The binder covers a patch of Cyanophage baseplate Pam3 plug gp18 domain-containing protein made of β-strands and their neighboring loops. The strands offer several hydrophobic and aromatic side chains, and the loops carry acidic ones.

The target sequence is: MNISEIPLSADNQNFAITIAGTAYRMRLVWRDAFWCLDLLNGDQTSIALSLPLLAGADLLAPYAYLNLGFSMFVNSDTEGQENPTKTDLGIYSHLYVVTE

The binder is a nanobody (VHH) that starts as: EVQLVESGGGVVQPGGSLRLSCAASGFTLRRYFMSWVRQAPGKGPEWVSSIVFDTDYTLYADSVKGRFTISRDNSKNTLYLQMNSLRPEDTALYYCARDKVNGLGEPPDNKIDHSSQGTLVTVSS

Here is the predicted structure of the unmutated complex.
Amino acid sequence: MNISEIPLSADNQNFAITIAGTAYRMRLVWRDAFWCLDLLNGDQTSIALSLPLLAGADLLAPYAYLNLGFSMFVNSDTEGQENPTKTDLGIYSHLYVVTE
Amino acid sequence: EVQLVESGGGVVQPGGSLRLSCAASGFTLRRYFMSWVRQAPGKGPEWVSSIVFDTDYTLYADSVKGRFTISRDNSKNTLYLQMNSLRPEDTALYYCARDKVNGLGEPPDNKIDHSSQGTLVTVSS
């Protein structure tokens, strides 16, 4: 099992990422009350759209049938805080990728 | 000081059960990715199971799925491994570890941040 942090900033962002040798694209957009993540193939076709960055479970649980080979989680450095806030993403809150 | 102290190892017959404990000090266990790792005589380390920080999400190696259960007691800051239906091939030194989080896109230099010393589990008739 391997754990990596995806470096983020508290900005809407769009970037390429390689996970377990496969190229993907990620978009992060703040939407009213939480950050949302879009996961796309390297050719930019959609895999999973508008995944809310919520603590407590694998972000990709609804897409387990795709067998992507990785899981994603968020946490906060702040005790008692659950989800990333508009201003703390990548600073005091973190996105992780777990591969087997 | 970050410390991990394990206990509960011993000798058991095939089909038996053991529960390993790993008490953490110097950090809050539920805020980290925690793992059990084993090393059989003459072999390299083998990942057994992990629990994702403040969640109930658990991961298992195929060799132990359905037989082993990882759990956490946050009030005691203690990690557990319940091992059921033990087999001779489960004989190993078992230790708990706080997993290292690596930078994106780089292979990990080391998968483990801190580990306990280990407790021997021997499964033999």

Residues are numbered sequentially along each chain, not by an antibody scheme. Every structure and effect described here comes from computational prediction, not measurement.

At the start, binder F33, V52, F53 and Y57 cover target I3, F73, Y96 and V98. Binder residues 101–104 run alongside the target's first strand, and binder R30 and R31 form salt bridges with target E79. Each step changes the best design so far, and only improvements are carried forward.

Step 1 makes T55R and K100V. Binder T55 rests against target G56, and K100 grazes target I3. Predicted binding after these changes is sharply reduced. The variant cannot be placed reliably on the target. Arginine may be too large for a spot so near the target backbone, but either change could be responsible.

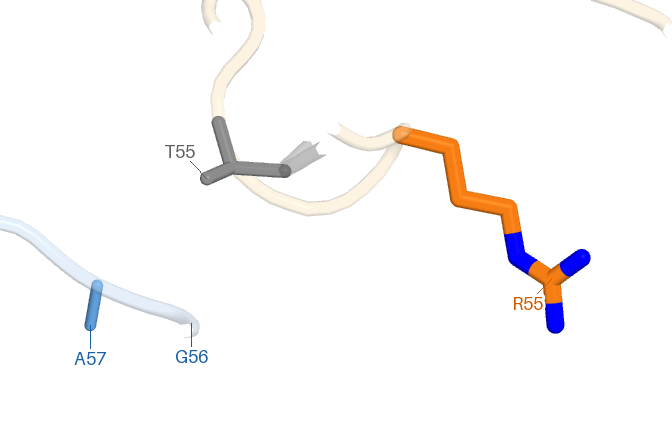
T55R beside target G56 and A57, with the old side chain gray, the new one orange and target residues blue. Each close-up shows one of several predicted models, with close polar atoms joined by dashes; the text counts only contacts that most of the models share.

Step 2 combines V52I, N102G and K111S. Binder V52 touches target F73, N102 makes backbone hydrogen bonds with target I3 and E5, and K111 brushes target M1 and N2. In this binder, the trio greatly reduces modelled binding. No dependable pose emerges. One possibility is that glycine loosens a loop that pairs with the target strand.

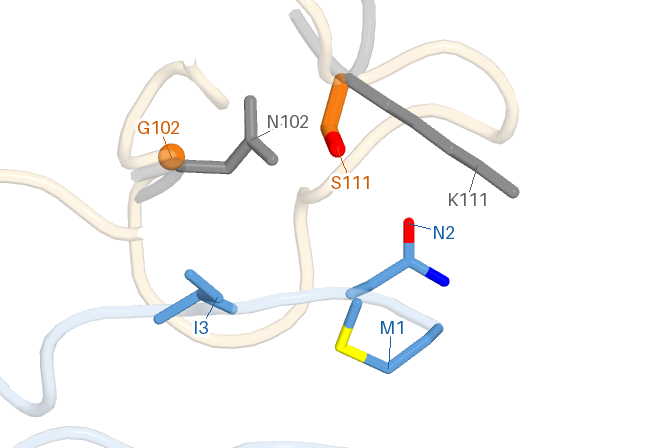
N102G and K111S near target M1, N2 and I3.

Step 3 combines N102P, G103R and K111M. Binder N102 and K111 sit as just described, and G103 skims target S4 and E5. The variant gains a great deal of predicted affinity and becomes the best design so far. P102 keeps the backbone bond to target E5, R103 reaches target P7, and M111 has no lasting contact. Proline may stiffen the loop while arginine adds contact surface, though their effects are not separated.

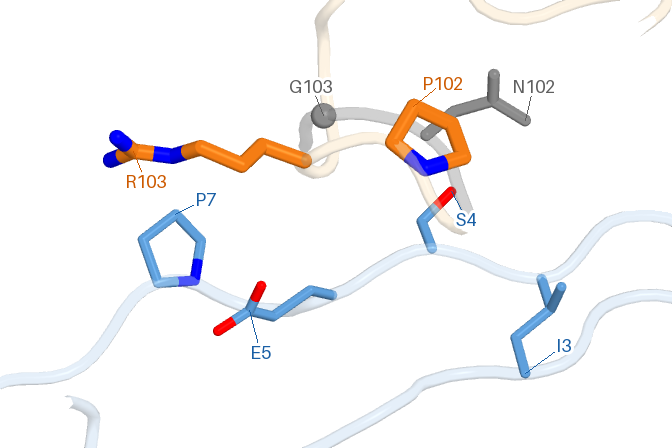
N102P and G103R along target I3, S4, E5 and P7.

Step 4 makes F33I, F53N and Y57S. Binder F33 touches target M1 and I3, F53 meets target I3, N75 and Y96, and Y57 lies against target D58 and F73 while hydrogen-bonding to S71. Checked in silico, this looks like a major downgrade. The complex has no trustworthy arrangement, plausibly because losing three rings removes much of the binding surface.

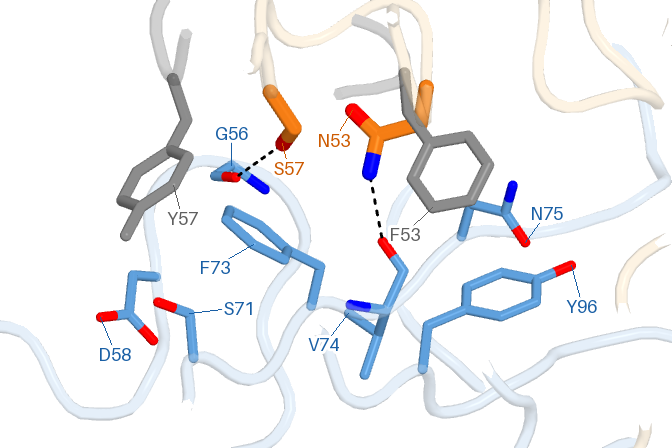
F53N and Y57S with target D58, S71, F73, N75 and Y96.

Step 5 pairs Y57T with V101H. Binder Y57 spans target D58, S71 and F73, and V101 nestles among target I3, S4, E5 and Y96. If the binder takes on both, its engagement is expected to be impaired. T57 retains only target F73, and H101 only target I3 and Y96. Threonine seems too short, and histidine may fit less snugly than valine.

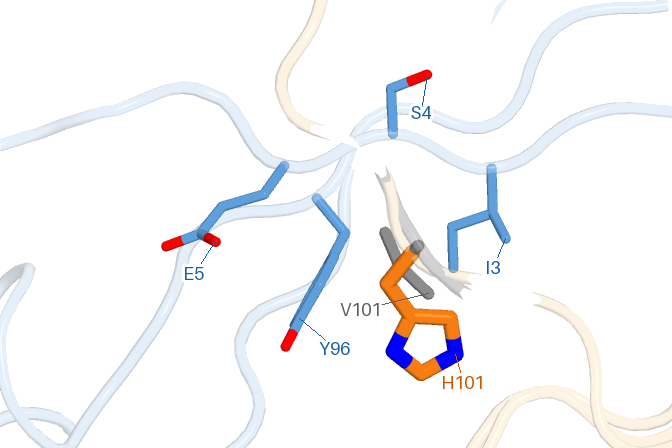
V101H among target I3, S4, E5 and Y96.

Step 6 makes R31Y and L59H. Binder R31 hydrogen-bonds to target N75 and D77 and touches E79, while L59 contacts target M1 and E100. Computed binding afterward is reduced. Y31 keeps target N75 and E79 but loses D77. New hydrogen bonds, from H59 to target E100 and from binder T28 to target E79, apparently do not compensate. A positive charge may suit this acidic loop better than a ring does.

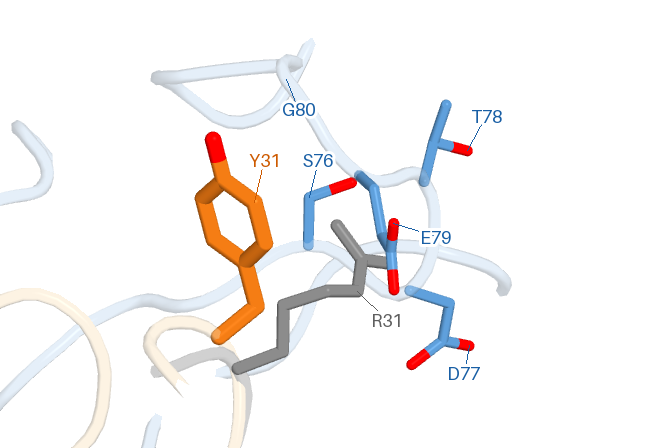
R31Y beside the target loop from S76 to G80.

Step 7 combines S35G, S50T and Y57R. Binder S35 has no regular target contact, S50 grazes target M1, and Y57 lies across target D58, S71 and F73. In the model, these changes reduce binding substantially. G35 and T50 add little contact, and R57 keeps target S71 and F73 but loses D58 despite its opposite charge. A flat ring may matter more than charge here, although glycine could also unsettle the nanobody's fold.

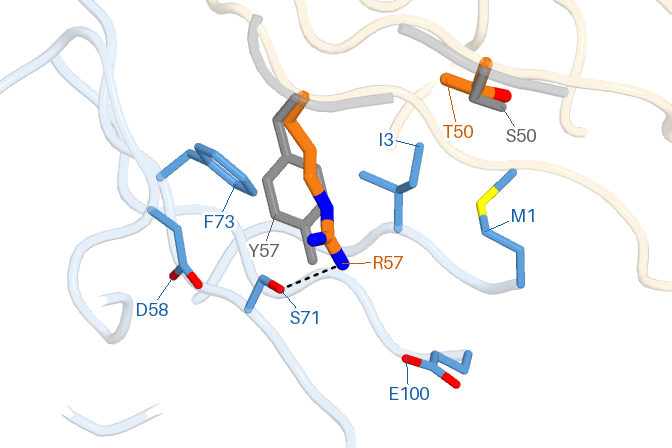
Y57R and S50T with target M1, I3, D58, S71 and F73.

Step 8 makes F33I and F53M, replacing the rings that meet target M1, I3, N75 and Y96. This variant loses much of its predicted affinity. I33 touches only target I3, and M53 keeps target N75 and Y96 but leaves I3. Both are hydrophobic, which suggests that shape and size matter as well.

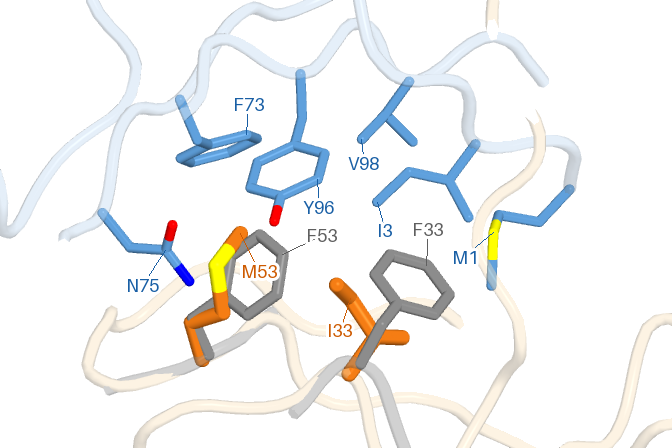
F53M and F33I facing target M1, I3, N75 and Y96.

Step 9 pairs R31Y with F53P. Binder R31 engages target N75, D77 and E79, and F53 covers target I3, N75 and Y96. By computation, this looks like a severe downgrade. Y31 holds only target E79, and P53 scarcely reaches target N75. Proline probably leaves the ring's space empty and may distort its loop.

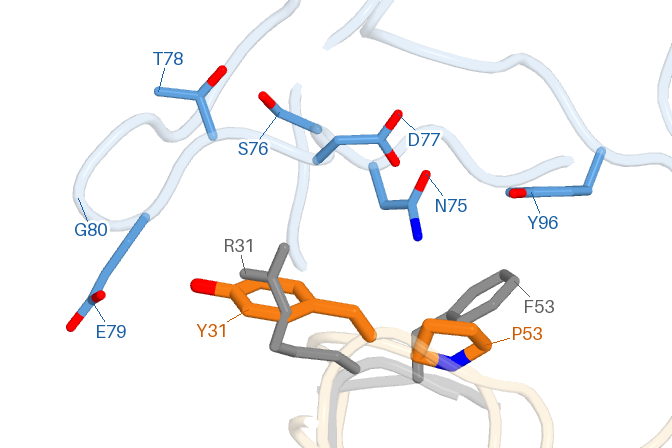
R31Y and F53P near target N75, D77, E79 and Y96.

Step 10 makes F33D, P102L and L104Y. Binder F33 touches target M1 and I3, P102 and L104 bond to the backbone of target E5, and L104 also contacts target S4, I17 and V97. With these changes, engagement is predicted to be badly impaired. No reliable pose is found. Burying aspartate against hydrophobic residues is one likely cost, and the loop changes may add others.

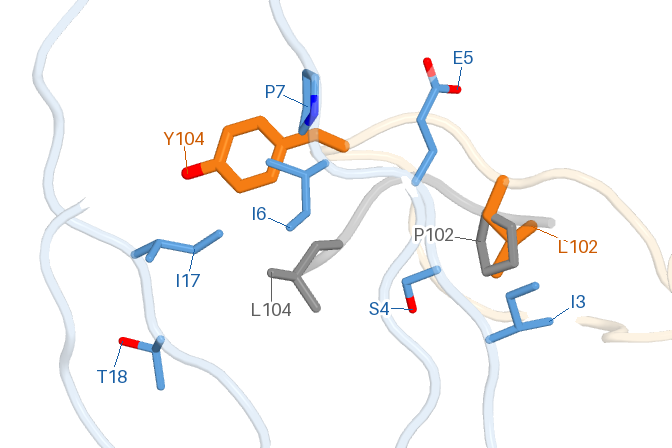
L104Y and P102L laid onto the earlier design's pose, near target S4, E5 and I17.

Step 11 combines V52I and P102N. Binder V52 touches target F73, and P102 pairs with the backbone of target E5. Modelled binding after the pair is greatly reduced. Both contacts survive, so they do not explain the drop, though others shift elsewhere. Lost proline rigidity and crowding by isoleucine are both possible.

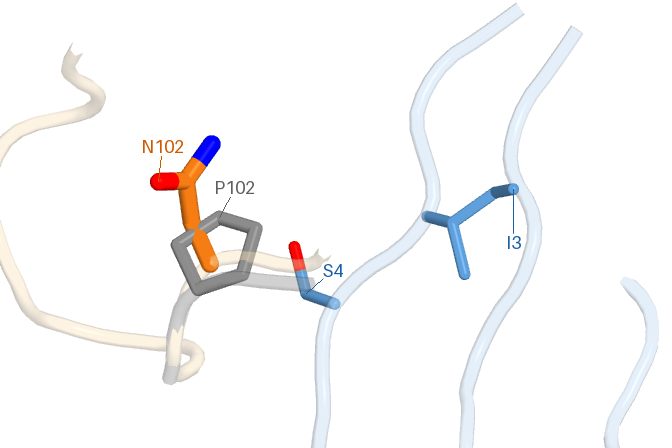
P102N beside target I3 and S4.

Step 12 makes F33L and V52W, where the old residues touch target M1 and I3, and target F73, respectively. In this binder, they strongly reduce predicted binding. L33 keeps only target I3, while W52 spreads over target I3, F73, Y96 and V98. Meanwhile binder F53 loses target I3, and Y57 loses target D58 and its bond to S71. Tryptophan may win its contacts by displacing its neighbors.

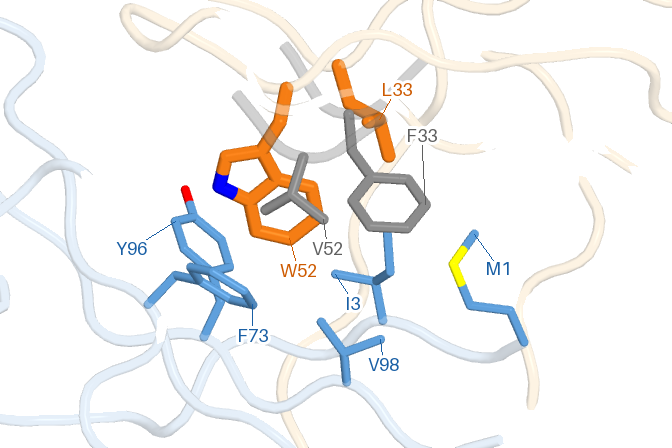
V52W and F33L over target M1, I3, F73, Y96 and V98.

Step 13 combines F53Y, V101D and R103K. Binder F53 meets target I3, N75 and Y96, V101 sits between the target's first strand and Y96, and R103 leans on target P7. The variant suffers a large loss of computed affinity. Its position on the target is uncertain. Aspartate in a partly hydrophobic niche beside target E5 is a reasonable suspect, but is not tested alone.

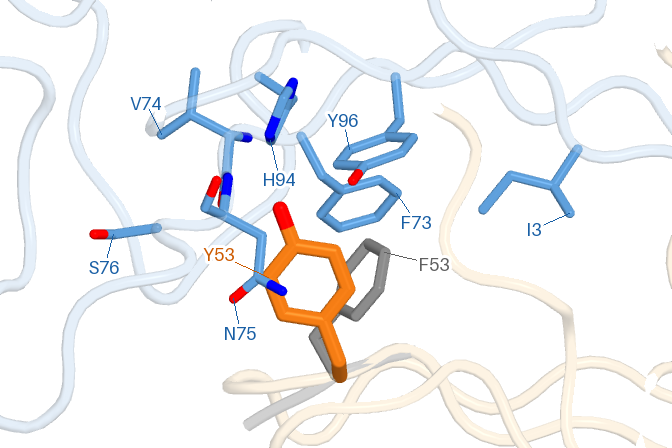
F53Y laid onto the earlier design's pose, near target I3, F73, N75 and Y96.

Step 14 makes R30S, R103G and D109E. Of the old residues, only R103 has a consistent contact in the best design so far, with target P7. In silico, this looks like a downgrade. G103 merely brushes target S4 and E5, and the other two still lack lasting contacts, so losing P7 is the simplest explanation.

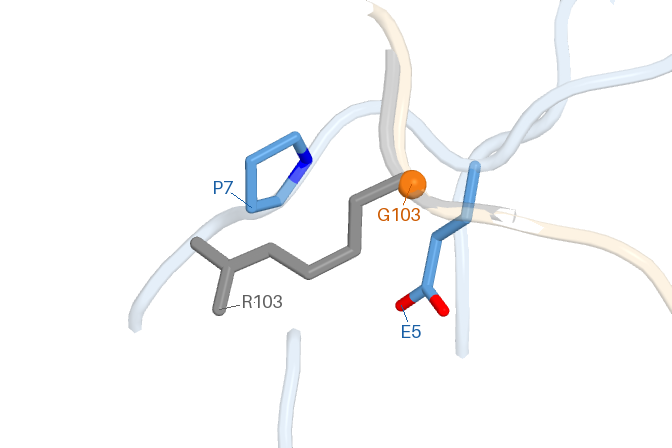
R103G near target E5 and P7.

Step 15 combines V52I, Y57S and V101T. Binder V52 and Y57 share target F73, Y57 also reaches target D58 and S71, and V101 contacts target I3, S4, E5 and Y96. If the binder adopts them, its engagement is expected to be heavily impaired. I52 and S57 touch only target F73, and T101 only target Y96. A shorter side chain at 57 and a more polar one at 101 probably loosen the fit.

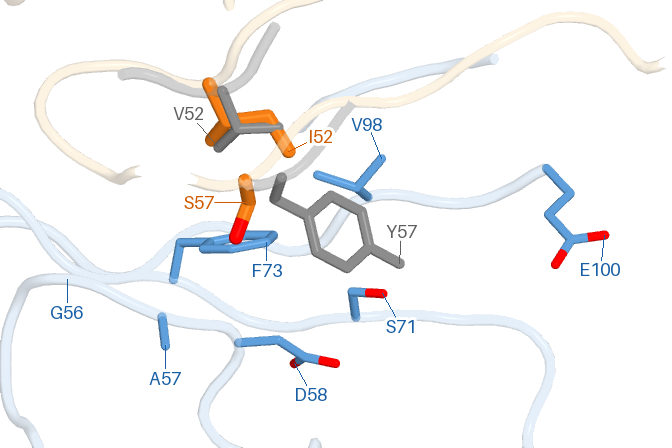
Y57S and V52I with target D58, S71, F73 and V98.

Step 16 makes S50I and D54N. Binder S50 only just reaches target M1, as D54 does target G56. Predicted binding after these changes is improved, and both are carried forward. I50 presses against target M1 and I3, while N54 remains marginal. Binder F33 trades target M1 for Y96 and V98. Isoleucine plausibly fills a hydrophobic gap, though removing a negative charge near an acidic surface may also help.

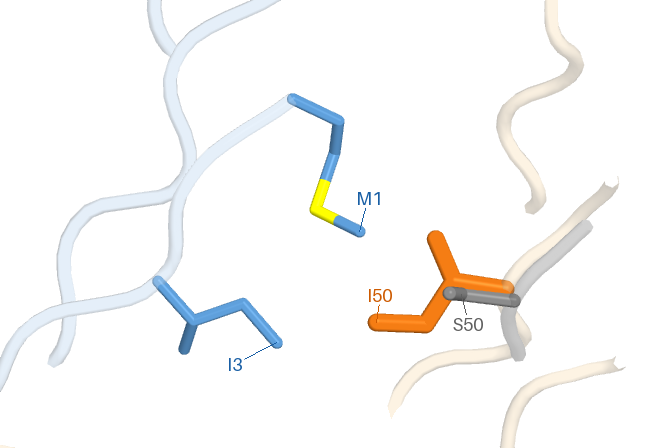
S50I beside target M1 and I3.

Step 17 pairs F53Y with P108L. Binder F53 now rests on target F73, V74, N75 and Y96, and P108 has no persistent contact. In this binder, the pair boosts modelled binding, giving a new best design so far. The pose shifts, and Y53 hydrogen-bonds to target D77 and Y96 and, through its backbone, to N75. L108 gains no regular contact. The hydroxyl appears to suit this polar edge, but L108 could act indirectly.

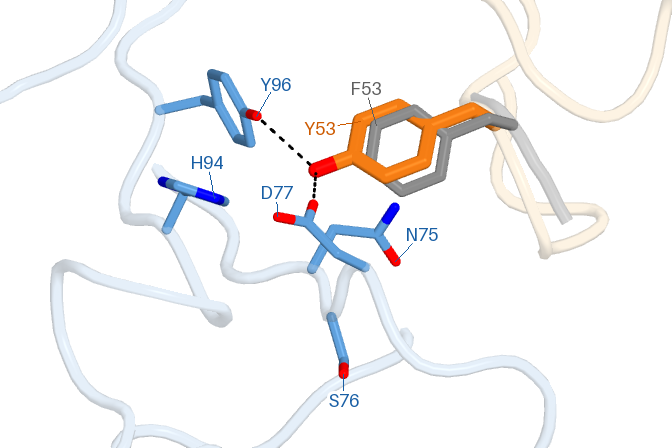
F53Y near target N75, D77 and Y96, with the old binder laid onto the new pose.

Step 18 makes R30S, Y53F and R103L. Binder R30 forms a salt bridge with target E79, Y53 has the bonds just described, and R103 touches target P7. The variant roughly keeps its predicted affinity and is not carried forward. The pose shifts again: S30 loses target E79, F53 settles on target F73, N75 and Y96, and L103 meets target E5. Binder R31 picks up target N75, D77 and E79, which may offset the losses. Tyrosine at 53 therefore seems optional.

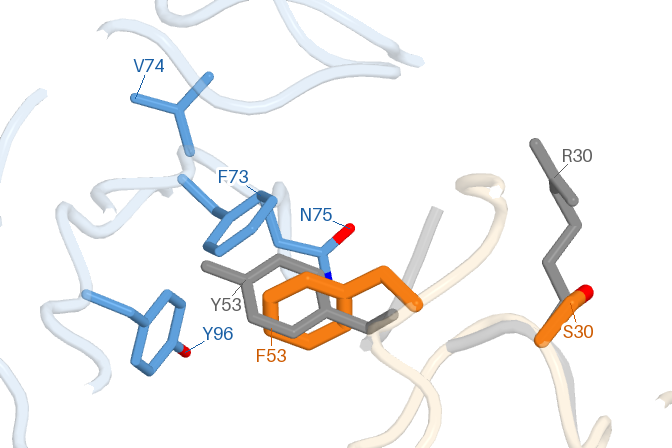
Y53F and R30S with target F73, V74, N75 and Y96, the old binder laid onto the new pose.

Step 19 combines V101K and R103K. Binder V101 contacts target I3, S4 and Y96, and R103 rests on target P7. Checked computationally, this looks like a downgrade. Neither lysine holds a contact, binder P102 loses its backbone bond to target E5, and L104 leaves target S4 and I17. A long, charged side chain at 101 may pry the loop away.

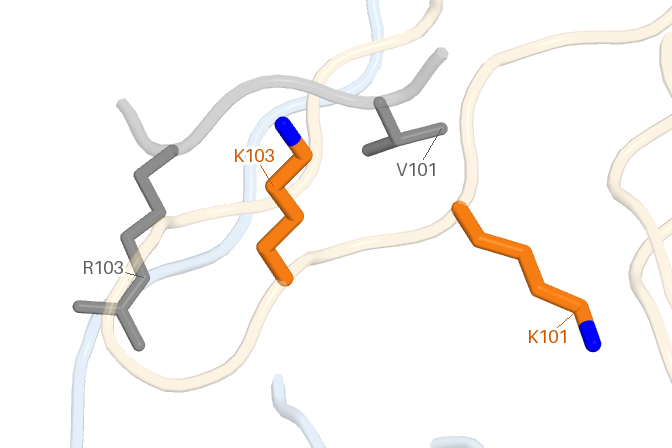
V101K and R103K, with the old binder laid onto the new pose and no target residue close enough to draw.

The best design overall comes from step 17 and carries S50I, F53Y, D54N, N102P, G103R, P108L and K111M. It is predicted to bind far better than the start, with a confidently modelled interface.

Its sequence is: EVQLVESGGGVVQPGGSLRLSCAASGFTLRRYFMSWVRQAPGKGPEWVSIIVYNTDYTLYADSVKGRFTISRDNSKNTLYLQMNSLRPEDTALYYCARDKVPRLGEPLDNMIDHSSQGTLVTVSS

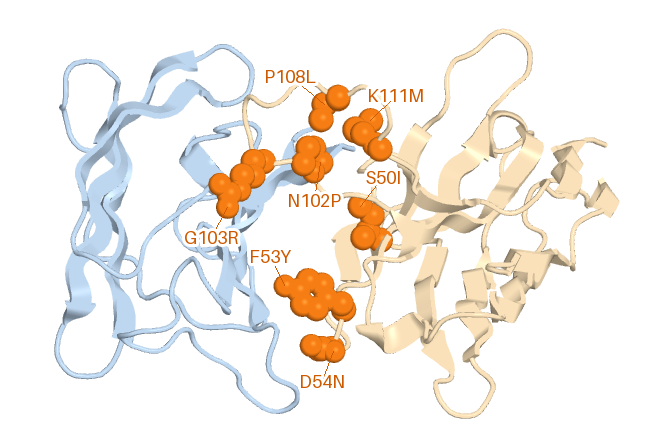
The whole final complex, with the target pale blue, the binder pale orange and side chains that differ from the start as orange spheres.

The predictions favor a binder that covers target M1, I3, F73, Y96 and V98 with closely fitted hydrophobic side chains. That means aromatic rings at binder 33, 53 and 57, with phenylalanine or tyrosine at 53, supported by I50, V52 and L59. Along the target's first strand, they favor a compact, nonpolar binder V101, backbone pairing from P102 and L104 to target E5, and a side chain at 103 that reaches the target, as arginine and leucine do. They also favor an arginine at binder 30 or 31 facing the acidic loop around target E79.

The predictions disfavor removing those rings, enlarging binder 52, replacing proline at 102, and putting polar or charged residues at 101. Because the changes always come in groups, these preferences are inferred from patterns across steps and are not established for any single residue.